# Antibody substitutions against ribosomal protein bS6

The target was small ribosomal subunit protein bS6 from Staphylococcus aureus: MRTYEVMYIVRPNIEEDAKKALVERFNGILATEGAEVLEAKDWGKRRLAYEINDFKDGFYNIVRVKSDNNKATDEFQRLAKISDDIIRYMVIREDEDK

The starting binder was an antibody Fv: VH: QVQLQESGPGLVKPSETLSLTCTVSGFSISDYEVHWVRQAPGKGLEWLGVIDEDGKTYYNTPFTSRLTISVDTSKNQFSLKLSSVTAADTAVYYCARSAFDSLRHWGQGTLVTVSS VL: EIVLTQSPDFQSVTPKEKVTITCRASQSEGPFLHWYQQKPDQSPKLLIKHDSWLQSGIPSRFSGSGSGTDFTLTINSLEAEDAATYYCQQHANGKLTFGQGTKLEIK

Co-folded model of the target and the binder:
């Protein structure tokens, strides 16, 4: 079993209902293929480390996931990469920090 | 296992170029950003700059005219060059890999002394 | 331009006491704040990221809190090994900024 830290940032000018639906959808992807979401934190709007597409801030979402495979996190990354509303994402395997 | 190790000469003469190498292992250098941070004796941490996974660099404002950060993917190495050094550039120099917006993995640091 | 101001710069502390270190950011609605510990002749060590997220292997006596411009690192029952210099850090607008540091020494 491996633990993943998944972070993604939603564009700050998204409509509130659209943001809620998007977050529900993407967090839901992380609960598939036998993966278990250990916690999901909505950190709200925060300043970006780098300006992205003229945005200086965005809505941060952080999800910890437990799984024995990469299927849920791979699908998350595939869909996040093509999303117009997710401006940045990162998946870290926590066992790489040893 | 993620590891970073700084290396270079411990002594550099004023007006010359300080040149350091950070050798990394345990991760793909095309997937992560690497930062350079220094610490003058008895002083705090000072961020110098970063090279991102695409090879783009961002430098702290005081260093934009003197600092070059680069990567050699074939050698798993990052390099730092700081030109026109003075005694004020005497410090321990660290390389560190980012965990998004924080620095989780650090090298052990190397002291560089600028002296005649 | 973000400036991080820590308080105090230096504190002589007694074991088993509660210790509080503050970090004030010059701008509101800033990025996440992170805390590092640095012992003499060692590299900095990430203690807490994202304001309050205690990192693996860090003793539970450490905690982080705050938001906006005011952040706090707390050591609930100080141990002698906690004598070190502590730094806060933010990363925004392409620039990574450290506070000036807070040095804790055992009385």
């Amino acid at each position: 079993m491996r633990t993943y830290e998944v972070m993604y940032i939603v564009r700050p000018n998204i409509e509130e209902d659209a943001k809620k639906a998007l977050v529900e959808r993407f967090n839901g992807i992380l609960a598939t293929e036998g993966a278990e979401v250990l916690e999901a934190k909505d950190w709200g709007k925060r300043r970006l480390a780098y300006e992205i597409n003229d945005f200086k801030d965005g809505f941060y979402n952080i999800v910890r996931v437990k799984s024995d495979n990469n299927k849920a996190t791979d699908e998350f990354q595939r869909l996040a990469k093509i999303s117009d509303d997710i401006i940045r994402y990162m998946v870290i395997r926590e066992d790489e920090d040893k | 296992q993620v590891q970073l190790q700084e290396s270079g000469p411990g002594l550099v003469k004023p007006s010359e170029t300080l040149s350091l190498t950070c050798t990394v292992s345990g991760f793909s250098i095309s997937d992560y950003e690497v930062h350079w941070v220094r610490q003058a004796p008895g002083k705090g941490l000072e961020w110098l700059g970063v090279i991102d996974e695409d090879g783009k660099t961002y430098y702290n404002t005081p260093f934009t005219s003197r600092l070059t950060i680069s990567v050699d993917t074939s050698k798993n190495q990052f390099s730092l060059k700081l030109s026109s050094v003075t005694a004020a550039d005497t410090a321990v120099y660290y390389c560190a890999r980012s965990a998004f917006d924080s620095l989780r993995h650090w090298g052990q640091g190397t002291l560089v002394t600028v002296s005649s | 331009e973000i400036v991080l101001t820590q308080s105090p710069d230096f504190q002589s502390v007694t074991p088993k006491e509660k210790v509080t270190i503050t970090c004030r950011a010059s701008q509101s609605e800033g990025p996440f704040l992170h805390w590092y510990q640095q012992k003499p002749d060692q590299s900095p060590k990430l203690l807490i990221k994202h304001d309050s997220w205690l990192q693996s292997g860090i003793p539970s006596r450490f905690s982080g809190s705050g938001s906006g411009t005011d952040f706090t690192l707390t050591i609930n029952s100080l141990e002698a090994e906690d004598a070190a210099t502590y730094y806060c850090q933010q990363h925004a607008n392409g620039k990574l900024t450290f506070g000036q540091g807070t040095k804790l020494e055992i009385k």

The site combined hydrophobic target side chains, including Trp43, Tyr60, Ile62 and Met90, with charged ones such as Glu5, Arg46, Arg47 and Arg88. An adjoining target loop presented Ala49 and Tyr50.

Binder residues are labelled heavy or light and numbered sequentially along each chain. Each candidate was built on, and compared with, the template, meaning the best design so far. All structures and binding effects were computed rather than measured, and may be mistaken.

## The stretch around target Arg47 and Tyr50

Heavy E33D + light E29V + light N93D produced a large predicted loss. In the template, heavy Glu33 hydrogen-bonded to target Tyr50 and paired with target Arg88, light Glu29 lay near the like-charged target Asp57, and light Asn93 bonded backbone to backbone with target Ala49. The candidate could not be placed reliably, so the cause remained unknown.

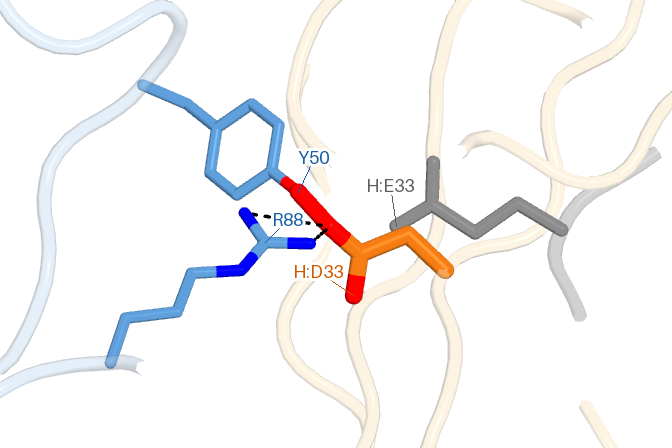
Heavy E33D beside target Tyr50 and Arg88, with the old side chain gray, the new one orange and target residues blue. Here and below, any dashes link polar atoms that lie close in one sampled model; only those that persist from model to model count as bonds in the text.

Light G30Q gave a predicted gain and became the template. Glycine had only grazed target Arg46 and Arg47, whereas glutamine formed a main-chain hydrogen bond with Arg47, against which light Glu29 now also rested. Such a bond needs no side chain, so the benefit may have come from making the loop less flexible.

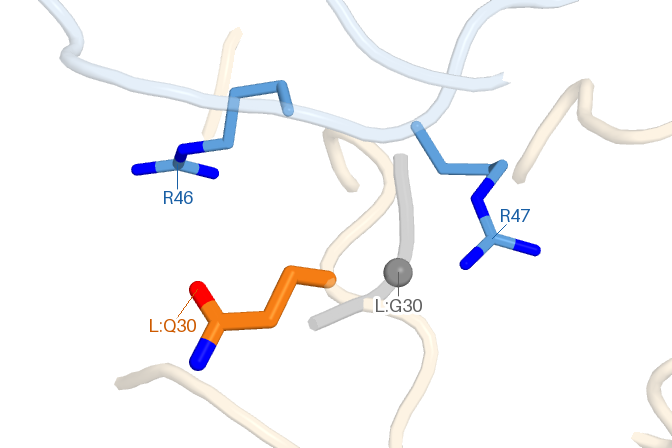
Light G30Q beside target Arg46 and Arg47.

## Heavy CDR3 and the neighbouring loops

Heavy F100N + light Q30G + light F32I brought a predicted loss. Heavy Asn100 kept contact with target Met7 and Met90 and added a hydrogen bond to Glu5. However, light Gly30 gave up the bond to target Arg47, and light Ile32 did not reach target Trp43 as phenylalanine had. The whole binder also shifted, making blame hard to assign.

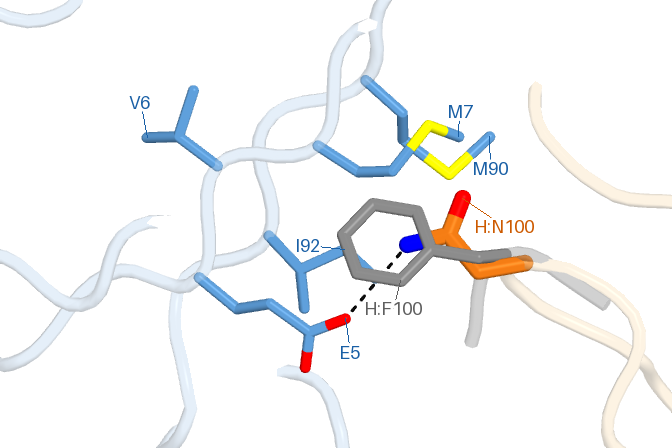
Heavy F100N near target Glu5, Met7 and Met90.

Heavy F100M left predicted binding essentially unchanged and was not kept. Like phenylalanine, methionine lay against target Met7 and Met90, and it also reached Glu5, Val6 and Ile92. Elsewhere, heavy Glu33 lost its salt bridge to target Arg88 and light Gln30 its bond to target Arg47, perhaps cancelling the broader packing.

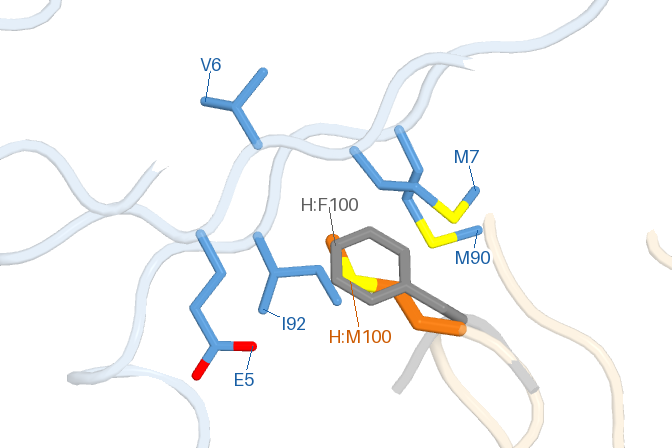
Heavy F100M among target Met7, Met90 and Ile92.

With heavy E33D + heavy F100N + light N93S came a predicted gain, and all were carried forward. The shorter heavy Asp33 hydrogen-bonded to target Tyr50 but no longer paired with Arg88. Heavy Asn100 retained target Met7 but not Met90. Light Ser93 preserved the backbone bonds to target Leu48 and Ala49 while losing contact with Arg47. These mostly reduced contacts did not explain the gain.

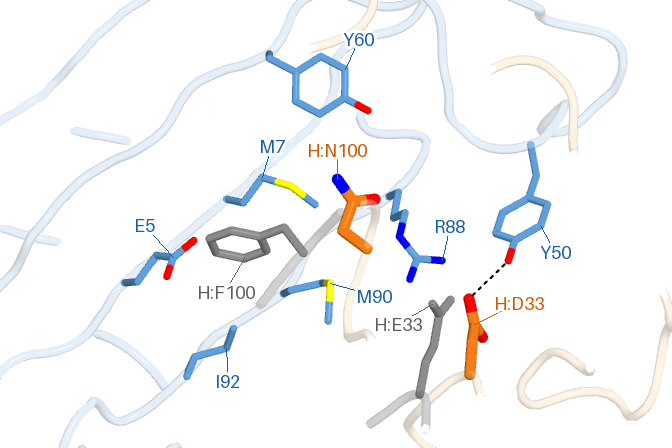
Heavy F100N + heavy E33D with target Met7, Tyr50, Arg88 and Met90.

Light F32W + light H91M + light G94V led to a large predicted loss. Light Trp32 still met target Trp43, Arg46 and Tyr60, and light Met91 still met target Ala49 and Tyr50. Light Val94 kept its backbone bond and added contact with target Tyr50. Yet heavy Asp33 stopped packing against that tyrosine, and light His50 left target Ile62, suggesting that the added bulk disturbed its neighbours.

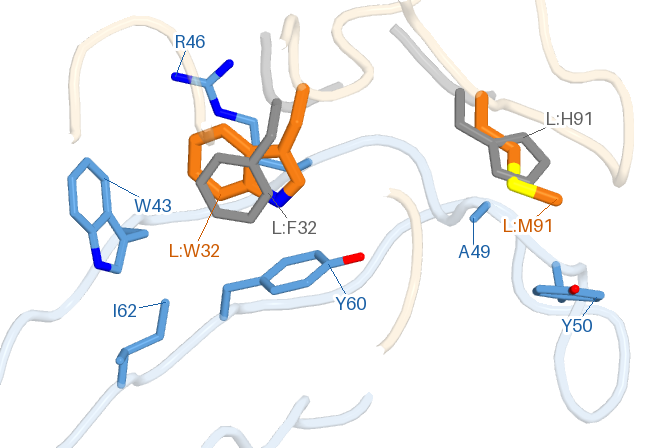
Light F32W + light H91M with target Trp43, Ala49, Tyr50 and Tyr60.

For heavy N100Y + heavy H105D + light Q30W, the result was a predicted loss. Heavy Tyr100 reached well beyond target Met7, hydrogen-bonding to Tyr60 and the Ala49 backbone, while light Trp30 kept the bond to target Arg47. Heavy Asp105, however, lost the histidine's contact with target Asp97, plausibly because the carboxylates repelled each other.

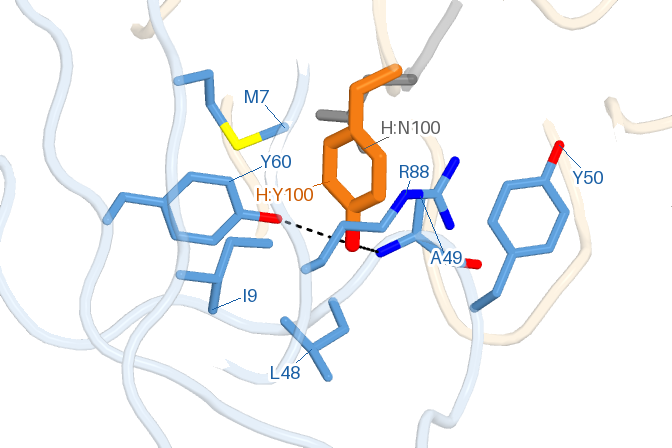
Heavy N100Y among target Met7, Ala49 and Tyr60.

Heavy N100M + light Q30G + light P31A registered a predicted loss. Heavy Met100 exchanged target Met7 for Ile9, Leu48, Ala49 and Arg88. Light Gly30 retained its backbone bond, but light Ala31 scarcely reached target Arg47, where proline had rested. Removing proline while adding glycine may have loosened the loop.

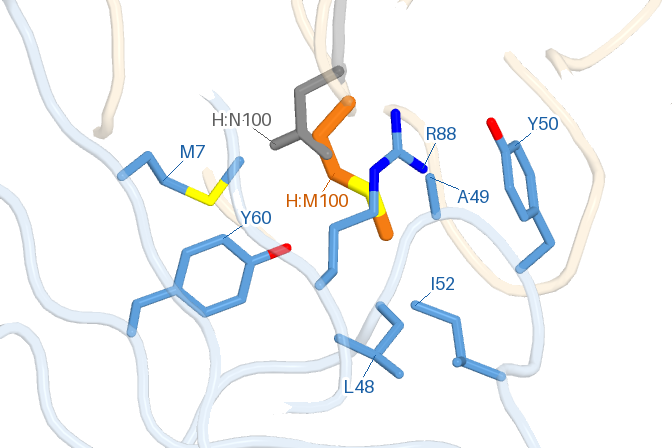
Heavy N100M near target Met7, Leu48, Ala49 and Arg88.

Heavy D52I + heavy N100M + light E29D yielded a predicted gain and became the template. Heavy Asp52 had lacked a stable partner, whereas isoleucine lay against target Tyr50. Heavy Met100 left target Met7 for Leu48, Ala49, Tyr50, Ile52 and Tyr60, and light Asp29 preserved the glutamate's salt bridge to target Arg47. Better hydrophobic coverage of the Tyr50 loop was a likely reason, though no substitution could be credited alone.

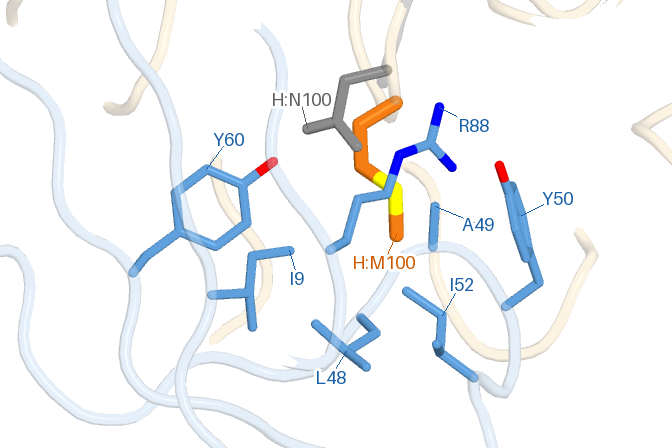
Heavy N100M among target Leu48, Tyr50, Ile52 and Tyr60.

## Around target Trp43 and Tyr60

Heavy Y58I + light F32R + light H50Y ended in a predicted loss. Heavy Ile58 still touched target Tyr50, and light Tyr50 added target Met7 to the histidine's partners, Trp43 and Ile62. Light Arg32 gained hydrogen bonds to target Tyr60 and the Arg47 backbone but lost the phenylalanine's contact with Arg46. A positive charge may have been poorly suited to this arginine-lined patch.

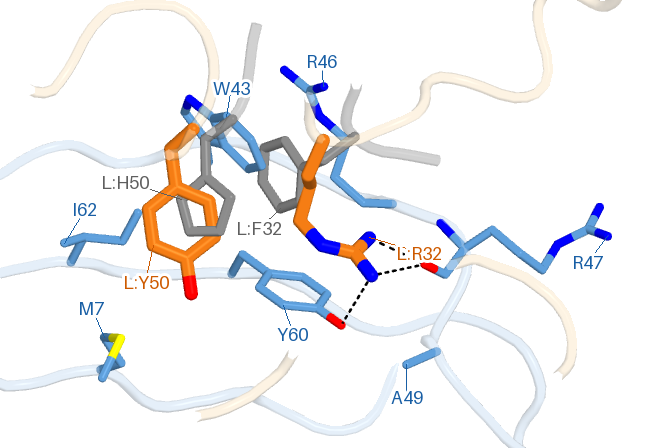
Light F32R + light H50Y with target Trp43, Arg46, Tyr60 and Ile62.

Heavy D101E made no appreciable predicted difference, so the template stood. Aspartate had only brushed target Ala49 and Tyr60, while the longer glutamate packed against both and hydrogen-bonded to Tyr60. Losses elsewhere, including the backbone bond from heavy Ala99 to target Arg88, may have offset this.

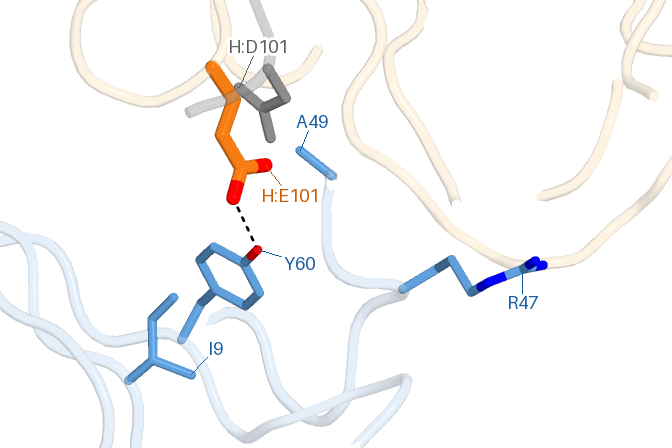
Heavy D101E beside target Ala49 and Tyr60.

## Light CDR1, light CDR2 and the rim

Heavy Y32F + light D29A + light W53E caused a predicted loss. Heavy Phe32 lost the tyrosine's contact with target Met90, and light Ala29 could not form the salt bridge to target Arg47. Light Trp53 had covered target Glu5, Lys41, Ile62 and Arg64, but glutamate instead put negative charge near target Glu5 and Glu94. The binder shifted, and both lost packing and repulsion probably contributed.

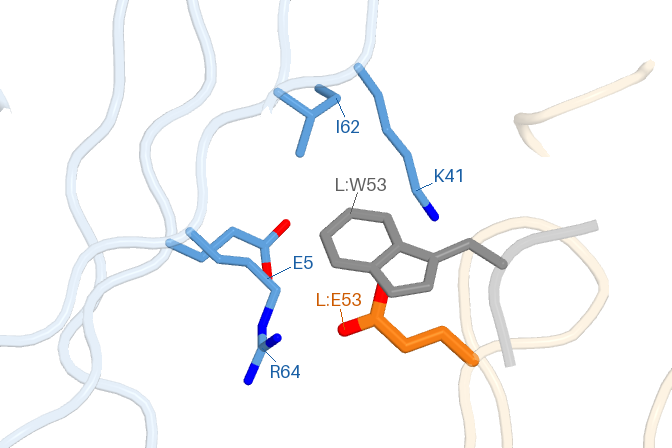
Light W53E near target Glu5, Lys41, Ile62 and Arg64.

Light Q55N was about neutral in the prediction and was not adopted. Neither amide made lasting contact with the target, which fitted the lack of effect despite some rearrangement elsewhere.

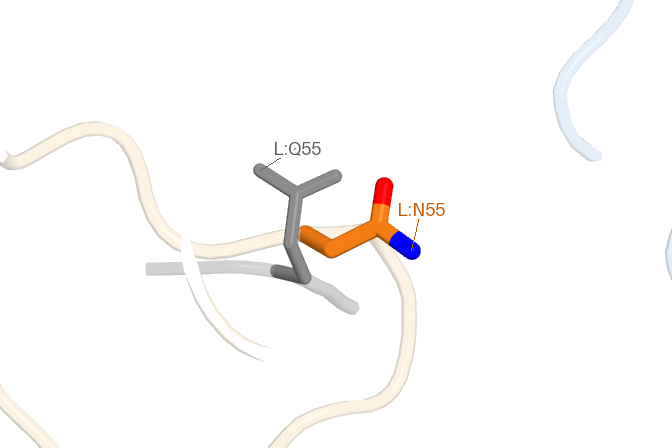
Light Q55N, with no target residue near enough to be drawn.

Light Q30G resulted in a predicted loss. Glycine kept the main-chain bond to target Arg47, so that bond alone could not account for glutamine's advantage. Light Asp29 lost its salt bridge to the same arginine, and light Ser93 its backbone bond to target Leu48, suggesting that glutamine helped hold the surrounding loops in place.

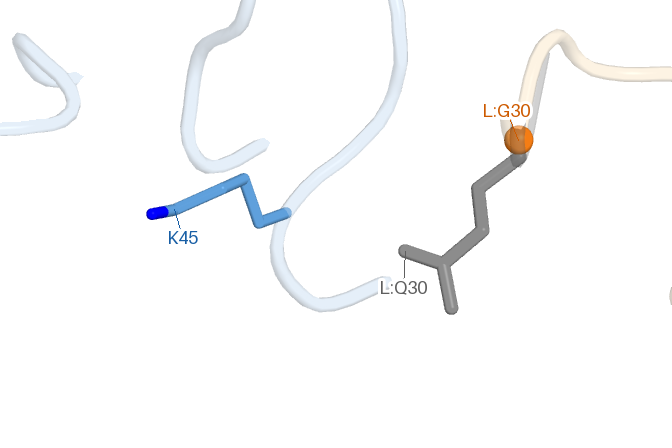
Light Q30G with target Lys45.

## The interface as a whole

The best design carried heavy E33D + D52I + F100M and light E29D + G30Q + N93S, for a large predicted gain over the start and a confidently modelled interface.

Its sequence was: VH: QVQLQESGPGLVKPSETLSLTCTVSGFSISDYDVHWVRQAPGKGLEWLGVIIEDGKTYYNTPFTSRLTISVDTSKNQFSLKLSSVTAADTAVYYCARSAMDSLRHWGQGTLVTVSS VL: EIVLTQSPDFQSVTPKEKVTITCRASQSDQPFLHWYQQKPDQSPKLLIKHDSWLQSGIPSRFSGSGSGTDFTLTINSLEAEDAATYYCQQHASGKLTFGQGTKLEIK

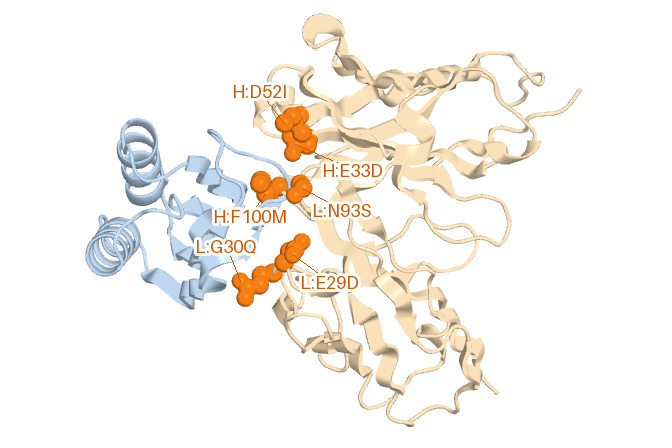
The whole final complex, with the target pale blue, the binder pale orange and side chains that differ from the start as orange spheres.

Along target Arg47 to Ala49, the predictions favored backbone pairing from light Gln30, Ser93 and Gly94, supported by light Pro31 and an acid at light 29. Glutamine over glycine at light 30 was the only benefit isolated by single substitutions, so the other preferences were more tentative.

Around target Tyr50, they favored hydrophobic packing from heavy Ile52, Tyr58 and Met100, with a hydrogen bond from heavy Asp33, although heavy 100 accepted quite different side chains depending on context. Aromatic light Phe32, His50 and Trp53 suited the surface around target Trp43, Tyr60 and Ile62.

The predictions argued against glycine at light 30 and, less certainly, against added bulk at light 32 and 94, arginine at light 32, and acids at light 53 or heavy 105, which faced acidic target residues. New contacts at one position often brought no predicted gain when established ones were lost elsewhere.